# Nanobody Binding to a DUF6036 Protein: Questions and Answers

The target is a DUF6036 domain-containing protein from Spirosoma.

Target sequence: MNIADDEVLSLLKSLNRYKVQFLLVGGMAGVVHGHIRTTQDMDLWLKSDAETKASLILALKENNVVGADYLKDVPLLFGLTTVAVGKYGFTLDMGYQLKAFRDVDFEACYERAIDIVFDEVPFKVIQLNDLITEKLATGRPKYLNDVDELIKIKKDRNAD

Starting nanobody, with residues in both chains numbered sequentially: EVQLVESGGGLVQPGGSLRLSCTASGMLPNIVSMGWYRQAPGNQRELAATINNAGFIIYADSVKGRFTISRDKNTVYLQMNSLKPEDTAVYYCHLEIKDRSGERLNYWGQGTQVTVSS

Predicted starting complex, target first:
């Protein structure tokens, strides 16, 4: 999925308007860091508190997520809290923690996260080293190929 | 082969503006990113701004809100507003491509001097 999709931008604008604290992670975060691949999924690591969830639900409701209110009764867990966003339905997955990072690690990762602008919309993306750490901890074969590519990107930037 | 042609550097007073441009030519099958790095005397080269093939932009903290990067096909621009003496550096255009074999190749411009002085 191209990040240039109007539905992805609309969601990002809503998340910013409601001041939802999140980090873009997963395959789309790899694209941000220069990995060339197609992805149709968006993965968001959220701050684990009730205020953030309430704001998230508001952002989802204005972006055509049917049943967004259901999320208030469940914890956000990657792989289990997946919703379709928008009229054409890109997939959003959400969670309070990753394989390599617990909810208590969110603030530190958020502070070192990369500030990105896409079509004038700002948001934060997990730092490259943290993304590599997470993909290694997941241990899935497709993520090991991603790790190899991300390591090449890091090396090619010499000055880093 | 691949060539980068830079323009737009110069001398400007603090608070002034400059616009850098860089055009890439040659065999460019998959542009991964284009951007600007800068190097002041005695310092390491550092990122100023970059834009990748999906349209994601990264700015260095020191230039946020003052510099704007944009891209039109094979040309990248850096609009530099509210310039400070600390922005004085040689600015290098950077191009990353992925060739047909999947190799990532990096190209650098020859650099253009930006001097911010009263």
């Amino acid at each position: 999925m191209n990040i240039a999709d109007d539905e992805v931008l609309s969601l990002l604008k809503s998340l910013n308007r409601y001041k939802v604290q999140f980090l873009l992670v997963g395959g789309m975060a790899g694209v941000v860091h220069g990995h060339i691949r197609t992805t149709q999924d968006m993965d968001l690591w959220l701050k684990s508190d009730a205020e953030t969830k309430a704001s998230l639900i508001l952002a989802l409701k204005e972006n055509n997520v049917v049943g967004a209110d259901y999320l208030k009764d469940v914890p956000l867990l990657f792989g289990l809290t997946t919703v379709a966003v928008g009229k054409y339905g890109f997939t959003l997955d959400m969670g309070y923690q990753l394989k390599a990072f617990r909810d208590v690690d969110f603030e530190a990762c958020y502070e070192r996260a990369i500030d990105i602008v896409f079509d004038e919309v700002p948001f934060k993306v997990i730092q490259l080293n943290d993304l590599i750490t997470e993909k290694l901890a997941t241990g899935r074969p497709k993520y090991l190929n991603d790790v190899d590519e991300l390591i090449k990107i890091k090396k090619d930037r010499n000055a880093d | 082969e691949v060539q980068l042609v830079e323009s737009g550097g110069g001398l400007v007073q603090p608070g002034g503006s400059l616009r850098l441009s860089c055009t890439a030519s040659g065999m460019l099958p998959n542009i991964v990113s284009m951007g600007w790095y800068r190097q002041a005397p005695g310092n390491q080269r550092e990122l100023a701004a970059t834009i990748n093939n999906a349209g994601f932009i990264i700015y260095a903290d020191s230039v946020k809100g003052r510099f704007t990067i944009s891209r039109d096909k094979n040309t990248v621009y850096l609009q530099m507003n509210s310039l400070k003496p600390e922005d004085t550096a040689v600015y290098y255009c950077h191009l990353e491509i992925k060739d047909r074999s999947g190799e990532r190749l990096n190209y650098w411009g020859q650099g253009t001097q930006v001097t911010v002085s009263s």

Every structure and every effect described here is computed, not measured: a structure prediction model scored each interface, and the scores were compared.

1. The first template is the starting nanobody. What happens when E96R turns a negative side chain in CDR3 into a positive one? The mutation is predicted to improve binding, and it joins the template. In the starting model, the binder's Glu96 lies close to the target's Asp156, so two negative charges face each other. Arg96 instead packs on Asp156 and forms salt bridges with both Asp156 and Asp160 of the target. Nearby, the binder's Arg104 also comes to pack on Asp156, while the binder's Ile58, in CDR2, no longer packs on the target's Ile114. The likely reason for the gain is charge: a repulsion gives way to attraction on an acidic patch.

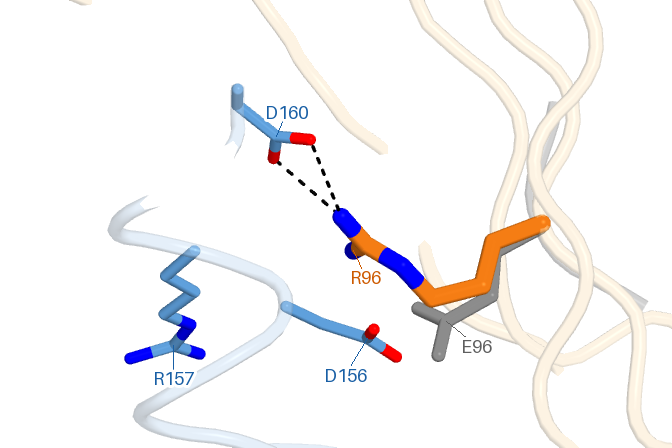
Close-up of E96R with the old side chain in gray, the new one in orange and the target's residues, Asp156, Arg157 and Asp160, in blue. The close-ups each come from a single predicted structure, whose polar contacts are dashed; the text follows the consensus of the predictions, so the two can differ.

2. Two positions further along CDR3, K98E makes the opposite swap, from positive to negative. How does it compare with the template? It is expected to be a far weaker binder, so Lys98 stays. In the template, the binder's Lys98 packs on the target's Ile36 and forms a salt bridge with the target's Glu149. With Glu98, the model no longer settles on a trustworthy arrangement of the two proteins, so there are no new contacts to read. Charge probably matters here too, since Glu98 would bring a negative group towards the negative Glu149.

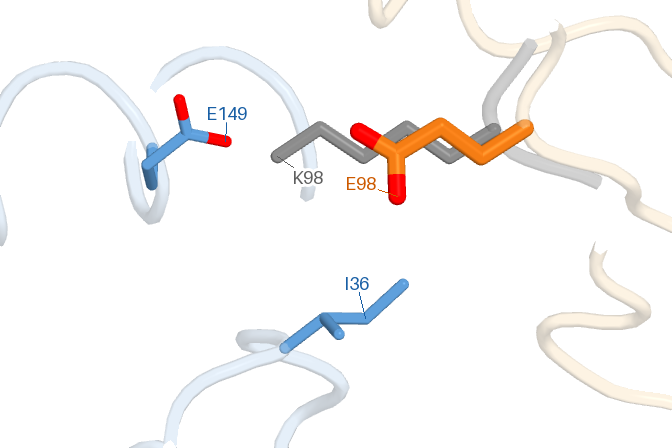
Close-up of K98E with the target's Ile36 and Glu149.

3. In CDR2, N52G removes a polar side chain altogether. Can the template do without it? Apparently not: the mutation is predicted to impair binding severely, and it is dropped. The side chain of the binder's Asn52 hydrogen-bonds to the backbone of the target's Val31 and Val32. Glycine has no side chain with which to do this, which may be the heart of the problem. The placement of the variant is too uncertain to show what replaces those bonds.

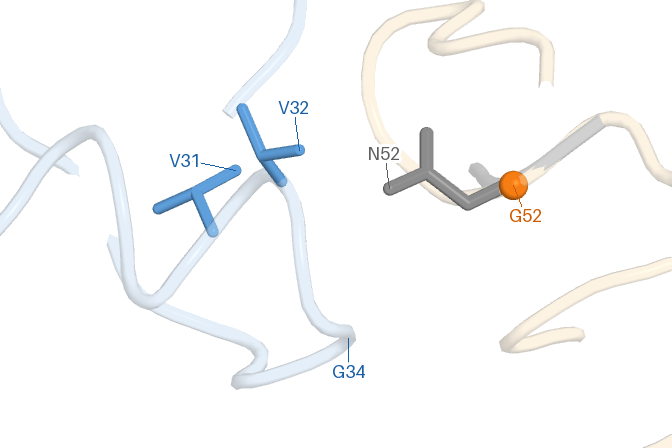
Close-up of N52G, with the variant laid onto the earlier design's pose, beside the target's Val31, Val32 and Gly34.

4. Y59D, near the end of CDR2, exchanges a large aromatic residue for a small, negatively charged one. What is the result? Binding is predicted to be much weaker, and the template keeps Tyr59. There, the binder's Tyr59 packs on the target's Val117, which lies in a strand. Once Asp59 is introduced, the model cannot place the nanobody with confidence. A plausible explanation is that a short, charged side chain is a poor partner for a greasy valine.

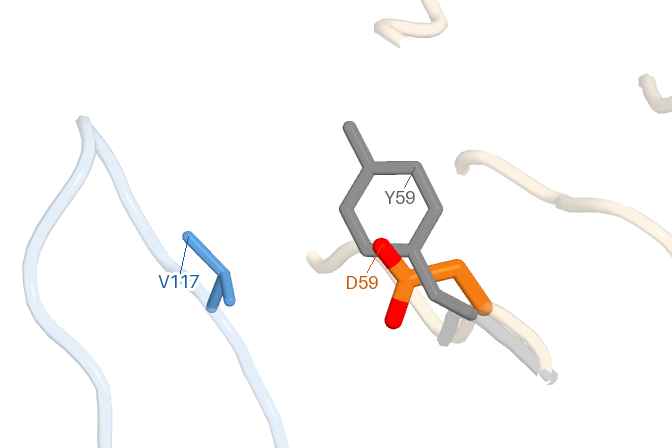
Close-up of Y59D with the target's Val117.

5. N53Y goes the other way, putting a large aromatic side chain where CDR2 has a modest polar one. Does the template gain from it? Yes, and by a wide margin: the variant is expected to be a much stronger binder, and Tyr53 is carried forward alongside Arg96. The binder's Asn53 makes only slight contact with the target's Ile36. Tyr53 packs on the target's Val31, His35 and Ile36, and its side chain hydrogen-bonds to the backbone of His35 and Arg37. The benefit plausibly comes from tyrosine being both large and aromatic and able to hydrogen-bond, so that it engages a target loop the shorter asparagine hardly reaches.

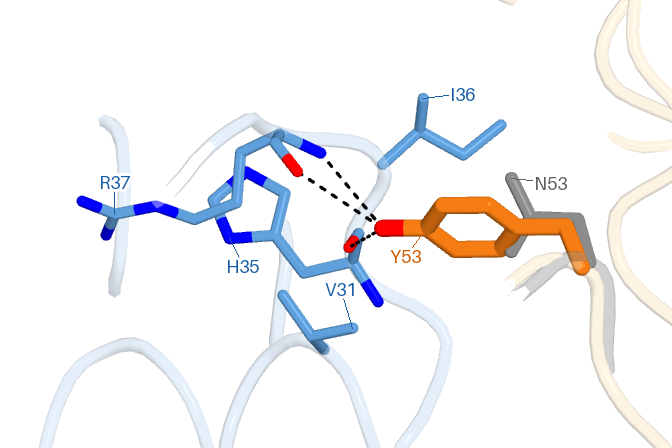
Close-up of N53Y with the target's Val31, His35, Ile36 and Arg37.

6. N106A trims a polar CDR3 side chain down to a methyl group. Is anything lost? On balance, no: the mutation is predicted to improve binding, and the template now holds E96R, N53Y and N106A. The binder's Asn106 had a hydrogen bond to the target's Asp156, whereas Ala106 makes only marginal contact with Asp160. Other binder residues shift, however. His94 now hydrogen-bonds to and packs on the target's Asp160, and Arg104 forms a salt bridge with Asp156, though it gives up a hydrogen bond to the backbone of Gly34 and its packing on Ile153. The smaller side chain may simply leave its neighbors more room to meet the acidic residues.

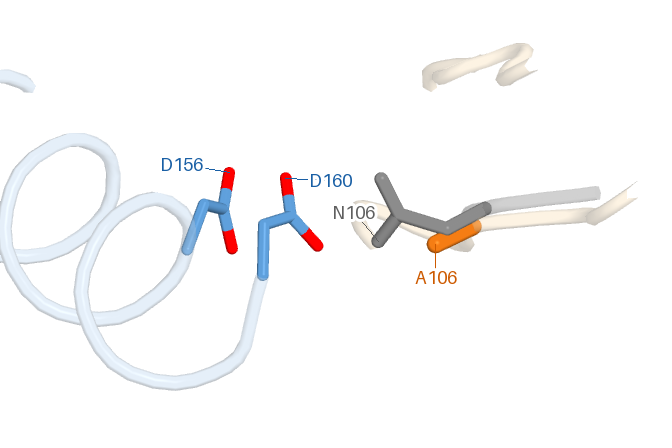
Close-up of N106A with the target's Asp156 and Asp160.

7. Y53L keeps a greasy side chain at position 53 but removes the aromatic ring and the hydroxyl. Is that enough? The variant is expected to be a weaker binder than the template, so Tyr53 remains. Leu53 has no lasting contact with the target, so the packing on Val31, His35 and Ile36 disappears along with the hydrogen bonds to the backbone of His35 and Arg37. The binder's Arg104 regains packing on the target's Ile153, which evidently does not make up the difference. Leucine cannot form side-chain hydrogen bonds, which probably explains part of the loss.

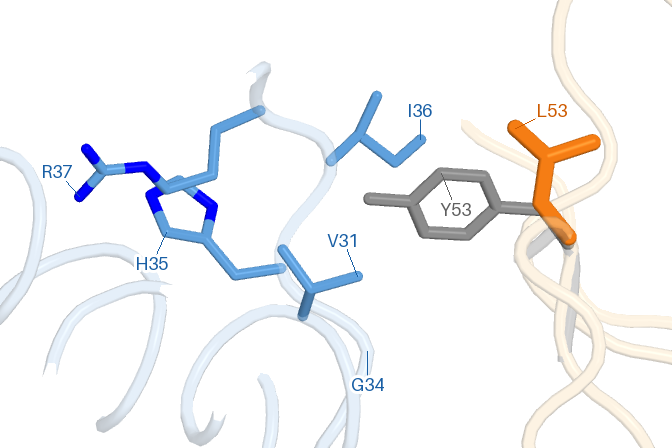
Close-up of Y53L with the target's Val31, Gly34, His35, Ile36 and Arg37.

8. R96F replaces the positive charge at position 96 with an aromatic ring. How does the ring fare? Badly: binding is predicted to be far weaker, and Arg96 is retained. Phe96 still packs on the target's Asp156, but both salt bridges, to Asp156 and Asp160, are gone. The binder's Tyr37 and His94 also lose their contacts with Asp160, and a new contact between the binder's Val32 and the target's Gly34 is small compensation. The simplest inference is that touching an acidic residue is not enough, and that a positive charge is needed to pair with it.

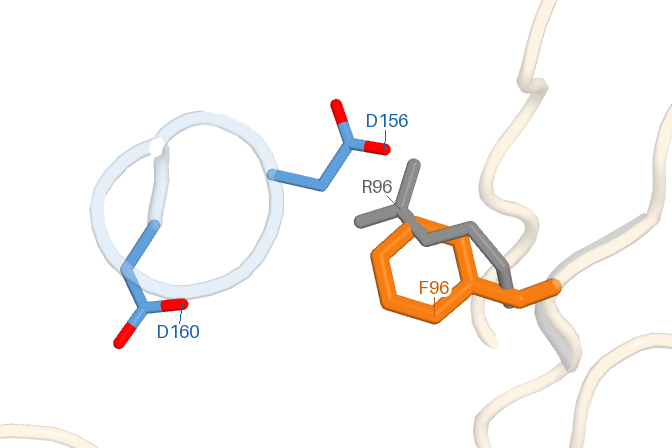
Close-up of R96F with the target's Asp156 and Asp160.

9. R104Y also trades a CDR3 arginine for an aromatic residue. Is the effect the same as at position 96? No: the variant is predicted to bind about as well as the template, which is left unchanged. The binder's Arg104 packs on the target's Lys152 and Asp156 and forms a salt bridge with Asp156. Tyr104 loses that salt bridge but packs on Glu149, Lys152, Ile153 and Asp156, with a hydrogen bond to Glu149. Elsewhere, the binder's Tyr37 and His94 lose their contacts with Asp160, while Asn30, Val32 and Gly102 gain contacts with Ile36, Gly34 and Lys152 respectively. Gains and losses seem roughly to cancel, perhaps because tyrosine offers a broad surface in place of a charge.

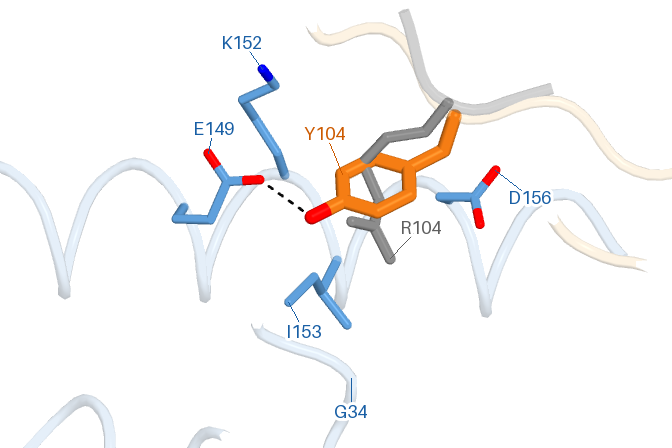
Close-up of R104Y with the target's Gly34, Glu149, Lys152, Ile153 and Asp156.

10. K98G returns to position 98, this time deleting the side chain rather than reversing its charge. Does the template tolerate that? It is expected to be a much weaker binder, and Lys98 stays once more. Gly98 keeps no stable contact with the target, so the packing on Ile36 and the salt bridge with Glu149 both vanish. The binder's Arg104 gains a hydrogen bond to the backbone of Gly34 and packing on Ile153, but loses its salt bridge with Asp156. Because no negative charge is introduced here, the loss suggests that the lysine itself contributes, beyond merely avoiding repulsion.

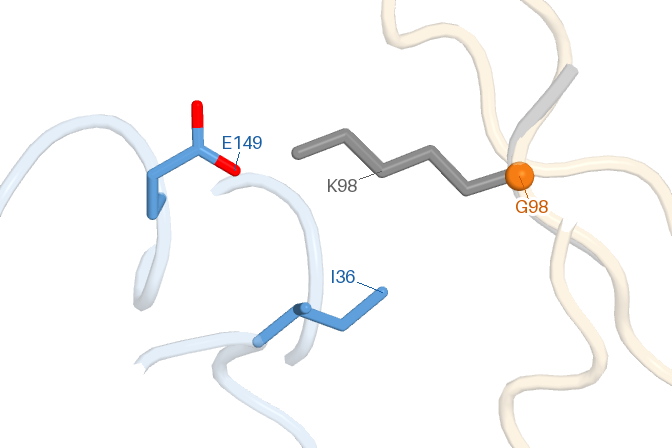
Close-up of K98G with the target's Ile36 and Glu149.

11. S33E places a longer, negative side chain in CDR1. What does it add? Very little: predicted binding is essentially unchanged, and the template keeps Ser33. The serine has no steady contact with the target, and Glu33 only grazes the target's Arg157, without a salt bridge. The binder's Tyr37 and His94 lose their contacts with Asp160, while Arg104 gains a hydrogen bond to the backbone of Gly34 and packing on Ile153. Opposite charges could in principle attract here, but the model shows no firm pairing.

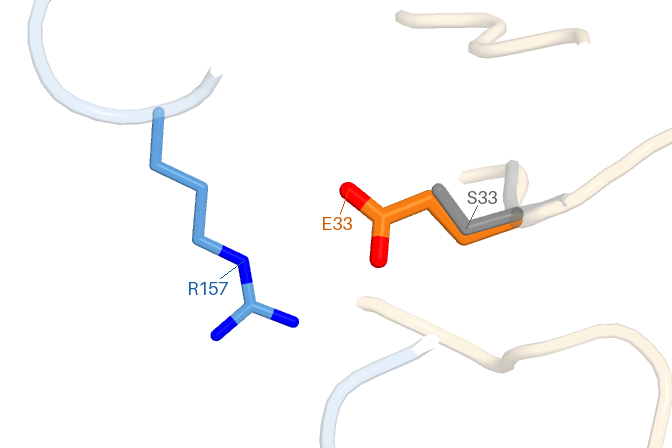
Close-up of S33E with the target's Arg157.

12. Y53K puts a long, positively charged chain at position 53. Can length and charge stand in for the ring? The variant is predicted to impair binding, so the template is unchanged. Lys53 makes only a faint contact with the target's Ile36, and the rest of what Tyr53 provides is missing: packing on Val31 and His35, and hydrogen bonds to the backbone of His35 and Arg37. Lysine's flexible, charged chain is probably a poor substitute for an aromatic ring against this loop.

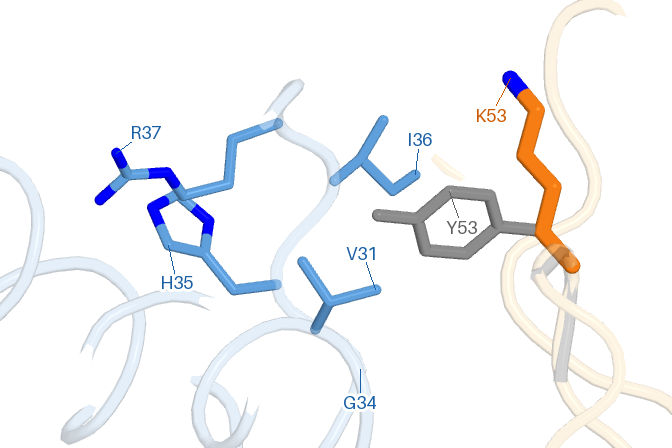
Close-up of Y53K with the target's Val31, Gly34, His35, Ile36 and Arg37.

13. N52P tests the CDR2 asparagine again, now with a rigid, nonpolar residue. What follows? A far weaker binder is expected, and Asn52 is kept. No reliable placement emerges for the variant, so its own contacts cannot be described. What can be said is that proline's side chain cannot form the hydrogen bonds that Asn52 makes to the backbone of the target's Val31 and Val32. Proline may also disturb the shape of the CDR2 loop.

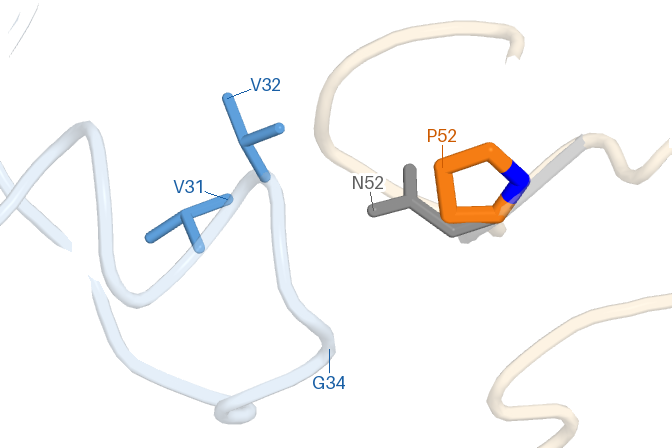
Close-up of N52P, with the variant laid onto the earlier design's pose, beside the target's Val31, Val32 and Gly34.

14. A54I enlarges a small, greasy CDR2 residue. Does more bulk mean better binding? Not here: the variant is expected to be a weaker binder, and Ala54 stays. The alanine only brushes the target's Val31 and Phe118, whereas Ile54 packs on Val31. The binder's Phe56 also gains packing on Met28, Val32 gains packing on Gly34, and Arg104 gains a hydrogen bond to the backbone of Gly34. Against this, Asn52 loses its hydrogen bond to the backbone of Val32. That loss may matter, perhaps because the bulkier side chain shifts the loop, but the contacts alone do not fully explain the result.

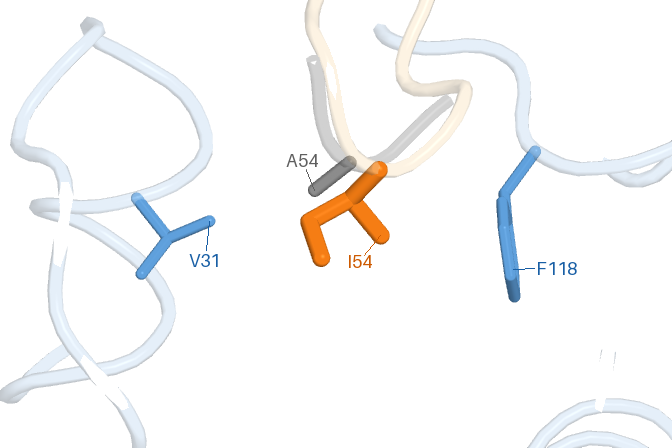
Close-up of A54I with the target's Val31 and Phe118.

15. Y53Q offers a polar side chain that can still hydrogen-bond. Is it an adequate replacement for tyrosine? It is predicted to bind less well than the template, so Tyr53 holds its place. Gln53 keeps the hydrogen bond to the backbone of the target's His35 and the packing on Ile36. It loses the packing on Val31 and His35 and the hydrogen bond to the backbone of Arg37. Partial contact is apparently not enough, probably because glutamine lacks the broad aromatic face.

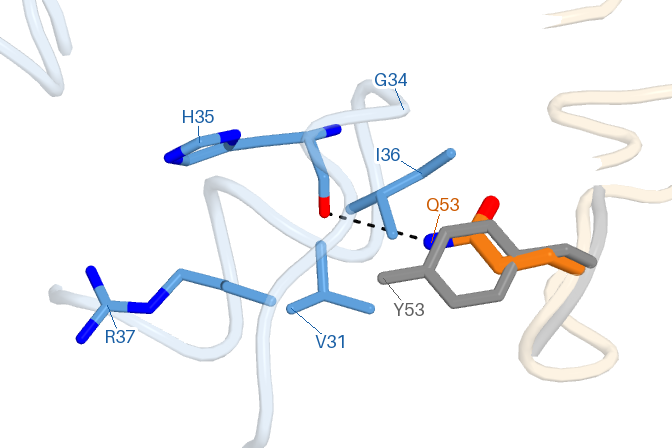
Close-up of Y53Q with the target's Val31, Gly34, His35, Ile36 and Arg37.

The best design overall is therefore the starting nanobody with E96R + N53Y + N106A, and it is predicted to be a far stronger binder than the start.

Final sequence: EVQLVESGGGLVQPGGSLRLSCTASGMLPNIVSMGWYRQAPGNQRELAATINYAGFIIYADSVKGRFTISRDKNTVYLQMNSLKPEDTAVYYCHLRIKDRSGERLAYWGQGTQVTVSS

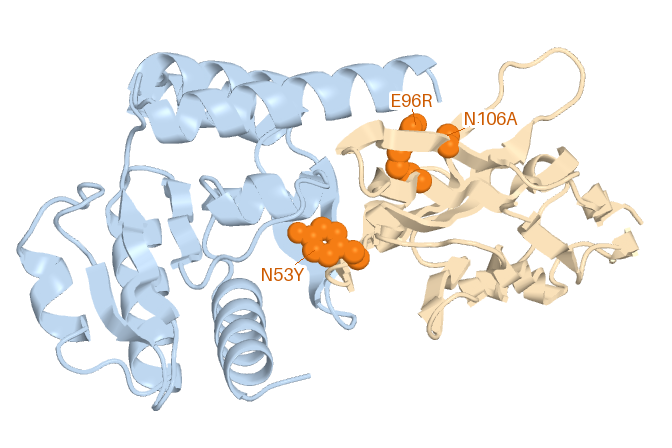
The whole final complex, with the target in pale blue, the binder in pale orange and the side chains that differ from the start as orange spheres.

What does this target want from a binder? At the target's loop around Val31 to Arg37, the predictions favor tyrosine at binder position 53, ahead of asparagine, leucine, lysine and glutamine; the side chain should combine an aromatic ring with hydrogen bonding. Next to it, they favor keeping Asn52, since neither glycine nor proline can replace its bonds to the target's backbone, and keeping residue 54 small. Against the acidic Asp156 and Asp160, they favor arginine at position 96, where neither a negative charge nor an uncharged ring does as well. Lys98, beside the target's Ile36 and Glu149, is best kept, while position 104 accepts either arginine or tyrosine. Alanine is favored over asparagine at position 106, although the reason is less certain. Over the target's strands, an aromatic residue at position 59 suits Val117 and aspartate should be avoided; the binder's Phe56, Ile57 and Ile58 also cover this greasy surface, but were never varied. In short, the predictions favor positive charge towards the acidic helix, aromatic and greasy side chains on the strands, and no loss of the hydrogen bonds that hold the loop.